Researcher: The surface this nanobody covers is a short helix and its neighbouring loops on a glutaredoxin from Alphaproteobacteria.

The target sequence is: MPEIEIYTQRGCPFCVRAVALLESKKVPFKEINAPRGTQEREDAIRRSGGSTTVPQVFVGDRCLGGCDDLMSLERQGKLDAALGLGEN

The starting nanobody is: QVQLVESGGGLVQAGGTLKLSCAASGSISGIKYMAWYRQAPGKQRELVASIDIYGGTYYADSVKGRFTISKDNAENTLYLRMNSLKPEDTAVYYCKAIVRRRRPGPEYWGQGTQVTVSS

In silico complex, binder last:
């Protein structure tokens, strides 16, 4: 299964919300601390194709986007499939 | 398929000013993020400043208040205006661009321009 990764930083309310949503799905994921100016933030910007903010969520090489994007997928009933859970 | 060419480096006295340019050419419509990096001898390359397509900027603490990043979209040229230069700013300065992709894709680098700040 592709690894689920989320790039975050301390003091980020959108990051807290995104992490909470992933935790509610009971899937394994890796949280990567990516403050501005670090290599981790530059990696998130590259992997997202130019988005400069956190959080950024990935399933393997596929970018799911930030907090608003995750919440939109959840509202549409599409987040489980995007995370590879296979349930509808 | 993006080419980046830096210019504007040189030798300058401490306290002086330089303006670096990075001209972008080729398939430039996909560029979503541009940055200046620098590498001093024996050190790793470090991020100096960056700019996104919405004009949002970042500056390393070591240059904040002294350096200004800007982009001329009509000329597809990235600038770094460097004021109050110090000997520790001596480095090769590189331009980077990131192109929008769904997967990790190409990032492009210029060949660099030398900045030397003498005391």

How do the two meet?

Modeller: All the structures and binding effects here are computed, and none is measured. Numbering runs sequentially along each chain, not by an antibody scheme.

Target Glu42, on the helix, forms hydrogen bonds with binder Tyr33 and Tyr37, makes a salt bridge with Lys96, and rests against Leu47. In CDR2, binder Asp52 meets target Thr52, and Tyr58 lies on target Arg36 and Gly37. In CDR3, Ile98 covers target Ile45, Arg46 and Gly49, while Pro104 reaches target Asp61.

Researcher: Each step builds on the current lead, for now the starting design. What does leucine in place of binder Asp52 do?

Modeller: It is predicted to bind worse. The aspartate sits against target Thr52 and hydrogen-bonds to it. Leucine is similar in size but cannot make that bond, which may explain the loss. The variant has no reliable pose, so its contacts are unknown, and Asp52 stays.

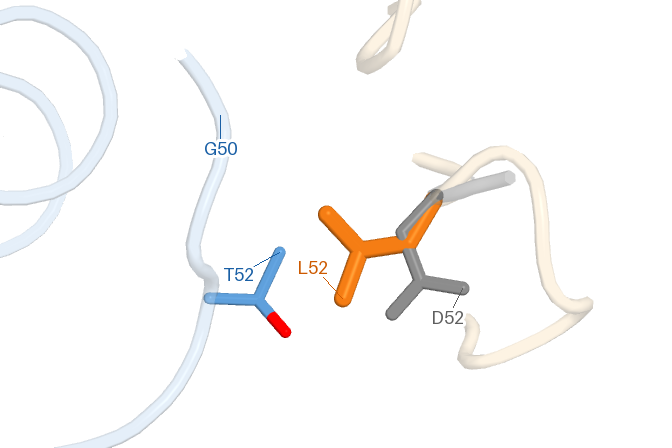
Leucine in place of Asp52, overlaid on the earlier pose near target Gly50 and Thr52, with the old side chain gray, the new one orange and the target residues blue. Dashes in these pictures mark polar contacts in a single prediction; a bond that most other predictions lack is treated as absent in the text.

Researcher: What about leucine in place of Tyr58, together with valine in place of Ile98?

Modeller: Predicted binding is greatly reduced, and neither is kept. Tyr58 offers a flat ring to target Arg36 and Gly37, and Ile98 covers the end of the helix. Both replacements are smaller and might leave gaps, but the variant cannot be placed with confidence, and this step does not separate their effects.

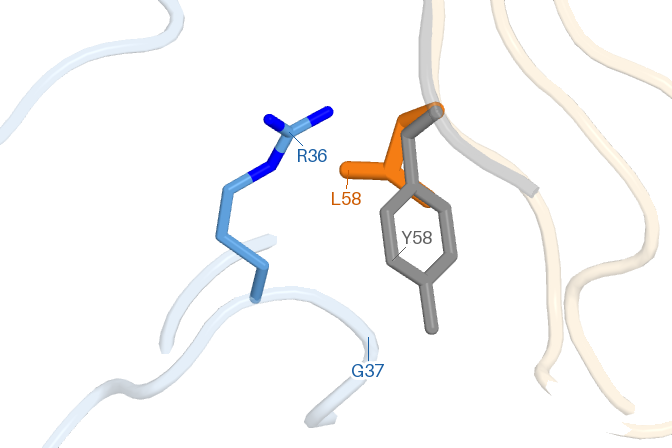
Leucine in place of Tyr58, overlaid on the earlier pose beside target Arg36 and Gly37.

Researcher: In CDR3, how do lysine in place of Arg100 and tyrosine in place of Arg102 fare together?

Modeller: The pair is predicted to impair binding, so both arginines remain. Lysine grazes target Gly49 just as Arg100 does. Arg102 brushes target Cys63, whereas the tyrosine finds no lasting partner, and binder Arg103 settles against Cys63. These small shifts do not explain the result.

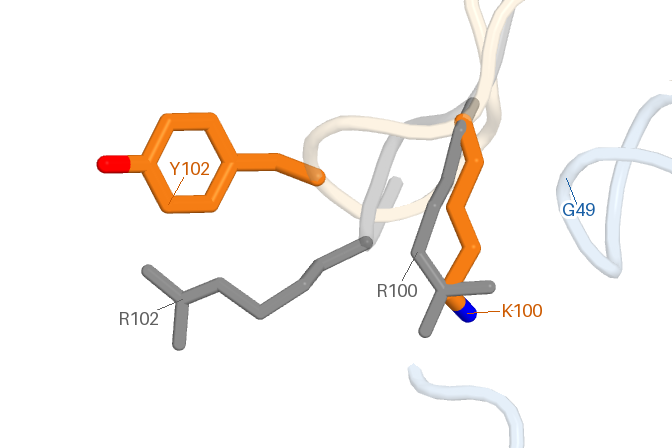
Lysine in place of Arg100 and tyrosine in place of Arg102, with target Gly49.

Researcher: And phenylalanine in place of Tyr33, in CDR1?

Modeller: That is predicted to destabilize the complex severely. Tyr33 lies against target Glu42, Ile45 and Thr52 and hydrogen-bonds to Glu42. Phenylalanine keeps the ring and lacks only the hydroxyl, yet no dependable pose emerges. This suggests that the bond to the glutamate matters greatly, and the tyrosine stays.

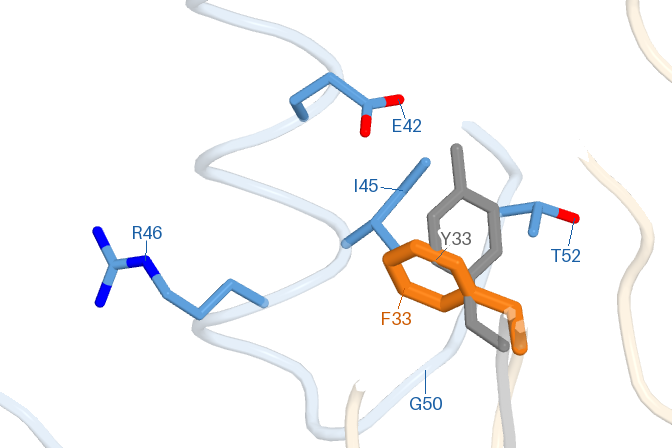
Phenylalanine in place of Tyr33, overlaid on the earlier pose among target Glu42, Ile45 and Thr52.

Researcher: What happens with phenylalanine in place of Arg103, in CDR3?

Modeller: The variant is predicted to bind far worse and is dropped. In the starting design Arg103 only skims target Asp61, and the phenylalanine variant has no trustworthy placement. Losing so faint a contact does not account for so large an effect.

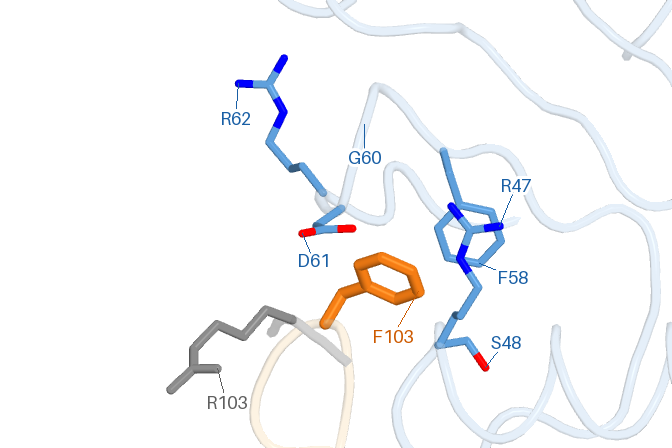
Phenylalanine in place of Arg103, overlaid on the earlier pose near target Arg47, Ser48, Asp61 and Arg62.

Researcher: How about phenylalanine in place of Tyr58, with arginine in place of Pro106 in CDR3?

Modeller: Predicted binding is improved, and this becomes the current lead. Phe58 rests on target Arg36 and Gly37 as the tyrosine does, so that contact appears not to need the hydroxyl. Neither proline nor arginine at binder position 106 holds a steady contact, and binder Ile98 loses touch with target Ile45. The contacts leave the gain unexplained, and neither substitution can take the credit alone.

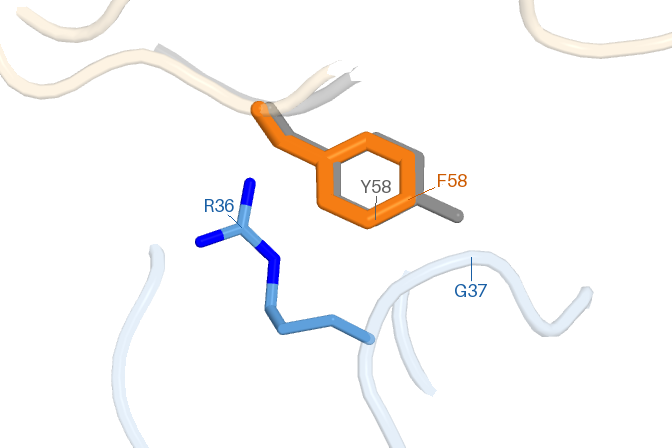
Phenylalanine in place of Tyr58, beside target Arg36 and Gly37.

Researcher: On that lead, what does asparagine in place of Asp52 do?

Modeller: It is predicted to impair binding greatly, so the lead stands. Asp52 still touches and hydrogen-bonds to target Thr52, while the variant's position is uncertain. Asparagine has nearly the same shape and can form hydrogen bonds, but it is neutral and trades an acceptor oxygen for a donor group. The site may therefore need the carboxylate itself.

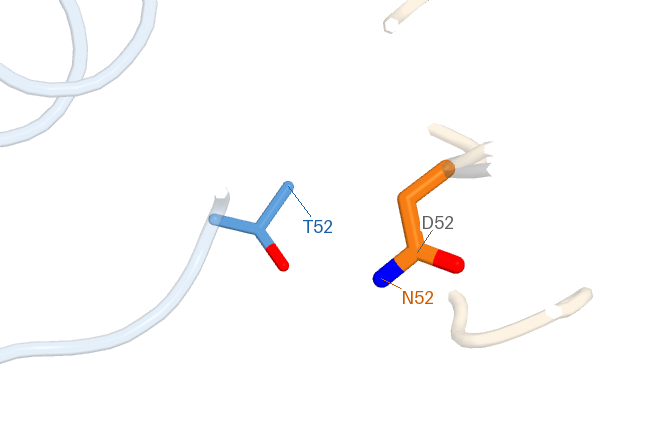
Asparagine in place of Asp52, overlaid on the earlier pose next to target Thr52.

Researcher: And glutamine in place of Asp52, combined with tryptophan in place of Arg103?

Modeller: Together they are predicted to bind far worse, and neither carries forward. In the current lead, Asp52 bonds to target Thr52, and Arg103 now lies along target Arg62 and Cys63, hydrogen-bonding to the Cys63 backbone. The variant gives no credible pose to compare. Losing the carboxylate fits the earlier steps, but the bulky tryptophan could also contribute.

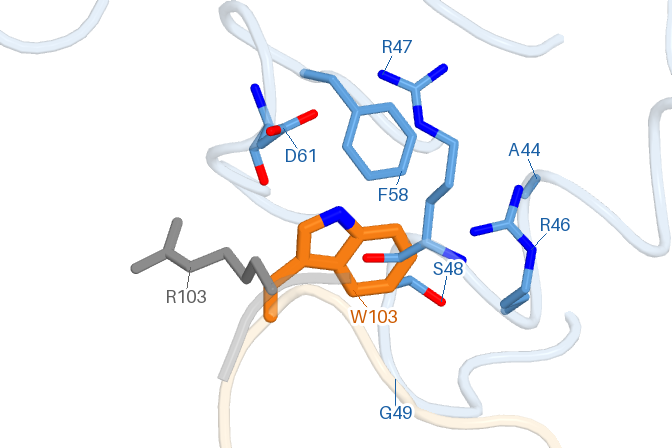
Tryptophan in place of Arg103, overlaid on the earlier pose near target Arg46, Arg47, Ser48 and Asp61.

Researcher: What comes of serine in place of Tyr33?

Modeller: Predicted binding is sharply reduced, and Tyr33 is retained. No clear pose results, but serine's hydroxyl is probably too close to the backbone to reach target Glu42, and there is no ring to cover target Ile45 and Thr52. Taken with the phenylalanine result, this suggests the position needs both ring and hydroxyl.

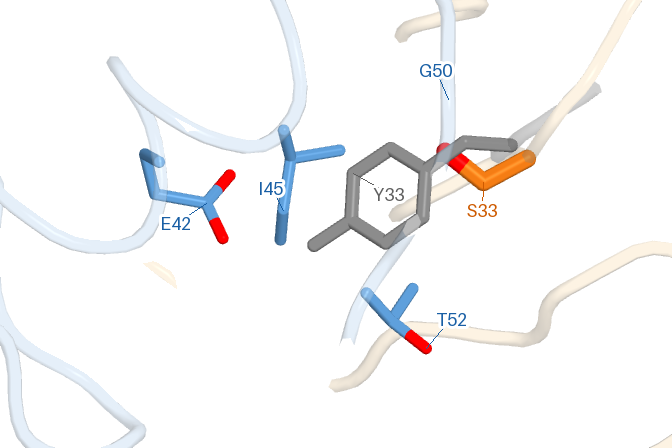
Serine in place of Tyr33, overlaid on the earlier pose among target Glu42, Ile45 and Thr52.

Researcher: What about aspartate in place of Arg103?

Modeller: Predicted binding is essentially unchanged, so the lead keeps its arginine. Aspartate preserves the contact with target Arg62 and the hydrogen bond to the Cys63 backbone, though it no longer packs against Cys63. Since reversing the charge is tolerated, a positive charge seems unnecessary here.

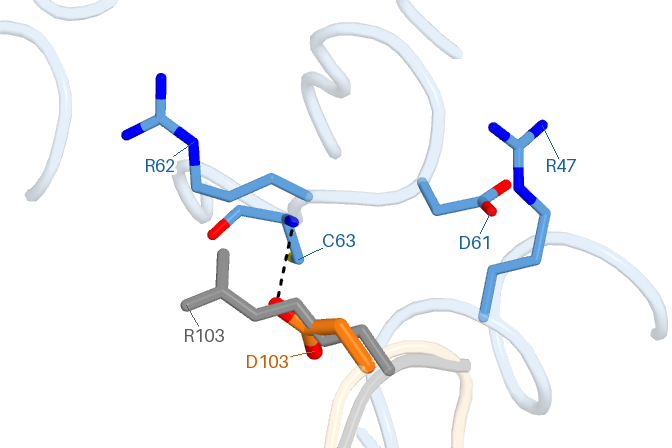
Aspartate in place of Arg103, with target Arg47, Asp61, Arg62 and Cys63.

Researcher: How does phenylalanine in place of Tyr33 fare in the current lead?

Modeller: Here too it is predicted to bind far worse and is set aside. Tyrosine's hydrogen bond to target Glu42 is impossible for phenylalanine, and the variant again lacks a convincing pose. The same result in two backgrounds strengthens the case for the hydroxyl.

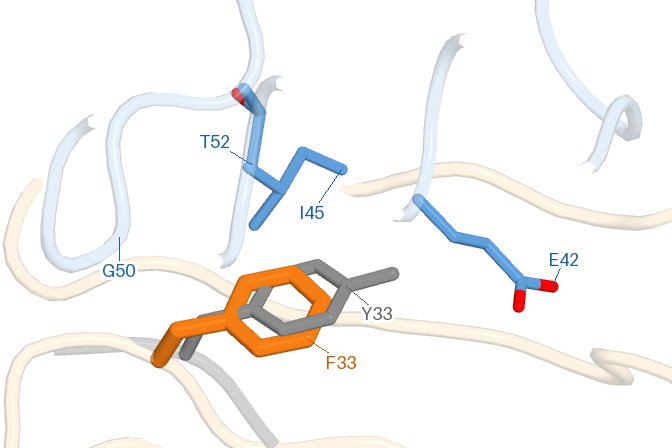
Phenylalanine in place of Tyr33, with target Glu42, Ile45, Gly50 and Thr52.

Researcher: And tyrosine in place of Arg103?

Modeller: This substitution is predicted to stabilize the complex, and it joins the current lead. Tyrosine gives up arginine's contact with target Arg62 and its bond to the Cys63 backbone, and lies against target Ser48 and Cys63. A ring with a polar tip may suit this partly polar patch. Aromatic character alone is a poor explanation, given the large predicted loss with phenylalanine, although that comes from the starting background.

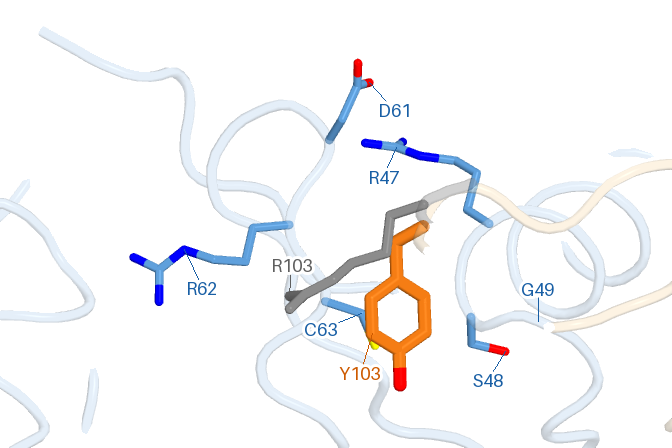
Tyrosine in place of Arg103, with target Ser48, Arg62 and Cys63.

Researcher: What does leucine in place of binder Phe58 do?

Modeller: It is predicted to destabilize the complex greatly, so Phe58 stays. The ring lies on target Arg36 and Gly37, whereas the leucine variant cannot be positioned reliably. An arginine side chain and the exposed backbone of a glycine both pair well with a flat aromatic face, which may be what leucine lacks.

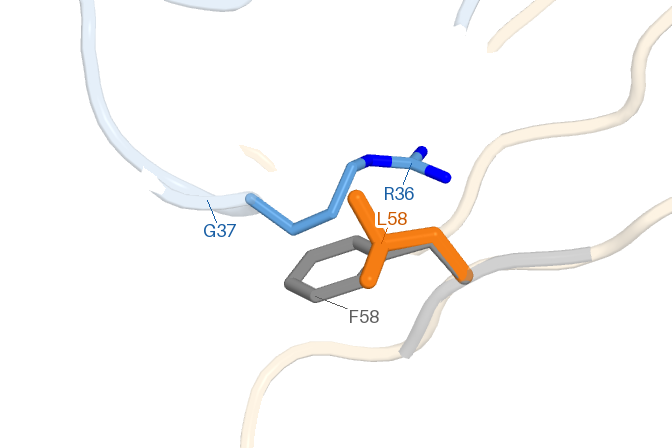
Leucine in place of Phe58, overlaid on the earlier pose beside target Arg36 and Gly37.

Researcher: Also in CDR2, what about arginine in place of Ser50?

Modeller: Predicted binding is much reduced, and the serine is kept. In the current lead Ser50 hydrogen-bonds to target Arg36. The variant's contacts are unresolved, but a long, positive side chain could crowd this spot and repel the target's arginine.

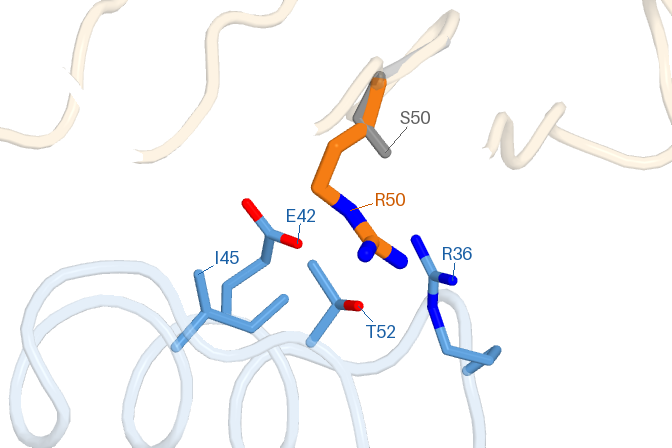
Arginine in place of Ser50, overlaid on the earlier pose near target Arg36, Glu42, Ile45 and Thr52.

Researcher: How does isoleucine in place of Phe58 compare with the lead?

Modeller: It is predicted to bind far worse and is not adopted. The ring that covers target Arg36 and Gly37 is gone, and no firm pose is found. Tyrosine and phenylalanine both make this contact, so the losses with leucine and isoleucine suggest that being hydrophobic is not enough.

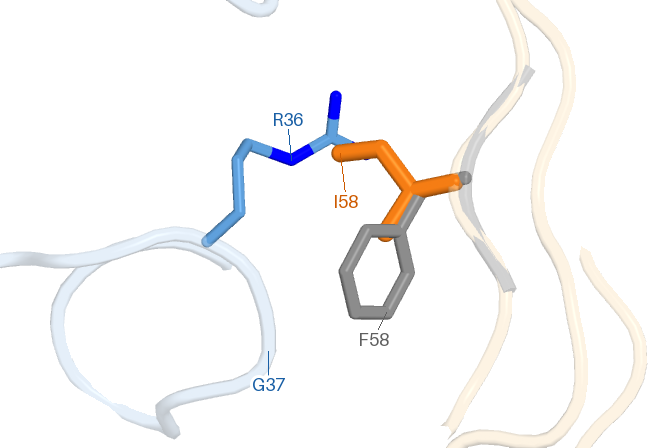
Isoleucine in place of Phe58, overlaid on the earlier pose beside target Arg36 and Gly37.

Researcher: What happens with glycine in place of Pro104, in CDR3?

Modeller: Glycine is predicted to improve binding and enters the current lead. Proline presses on target Arg47 and Asp61, while glycine only brushes the target from Arg46 to Gly49. Binder Tyr103 also loses its contacts with target Ser48 and Cys63. Those losses do not explain a gain. However, in this design binder Gly105 makes a backbone-to-backbone hydrogen bond with target Arg46, and binder Glu107 rests against the same residue, so a more flexible loop may settle better along the helix.

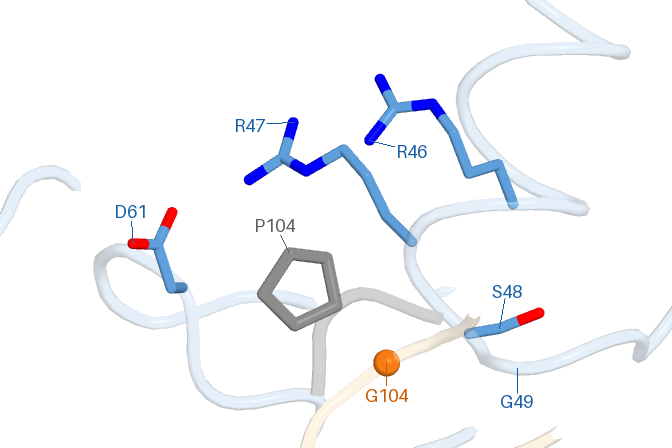
Glycine in place of Pro104, with target Arg46, Arg47, Ser48, Gly49 and Asp61.

Researcher: Which design comes out best overall?

Modeller: It carries phenylalanine in place of Tyr58, tyrosine in place of Arg103, glycine in place of Pro104 and arginine in place of Pro106. It is predicted to bind far better than the start, with a confidently modelled interface.

Its sequence is: QVQLVESGGGLVQAGGTLKLSCAASGSISGIKYMAWYRQAPGKQRELVASIDIYGGTFYADSVKGRFTISKDNAENTLYLRMNSLKPEDTAVYYCKAIVRRRYGGREYWGQGTQVTVSS

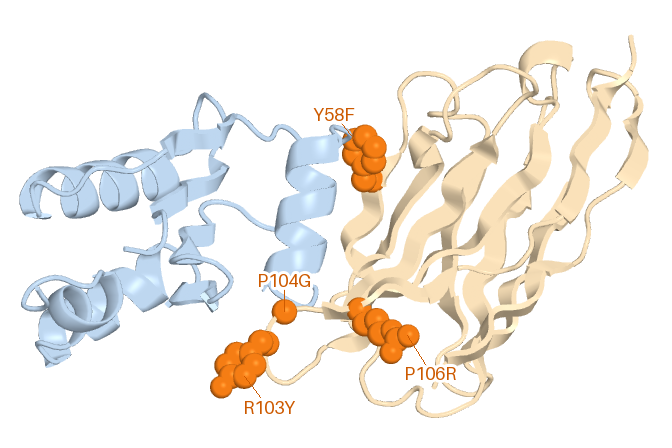
The whole final complex, with the target pale blue, the binder pale orange and the side chains that differ from the start as orange spheres.

Researcher: So what does this target want from a binder?

Modeller: The predictions favor surrounding target Glu42 with hydrogen-bond donors and a positive charge, supplied by binder Tyr33, Tyr37 and Lys96, with Leu47 alongside. Of these only Tyr33 is varied, and it appears to need both ring and hydroxyl. In CDR2 they favor aspartate at 52 facing target Thr52, an aromatic ring at 58 over target Arg36 and Gly37, and the small, polar serine at 50.

They disfavor phenylalanine or serine at binder position 33, neutral replacements at 52, branched aliphatic side chains at 58 and arginine at 50. CDR3, which meets target Arg46 through Ile98, Gly105 and Glu107, allows more change. There the predictions favor tyrosine at 103 and glycine at 104, but the loop's contacts shift between designs, so those preferences may depend on the surrounding sequence.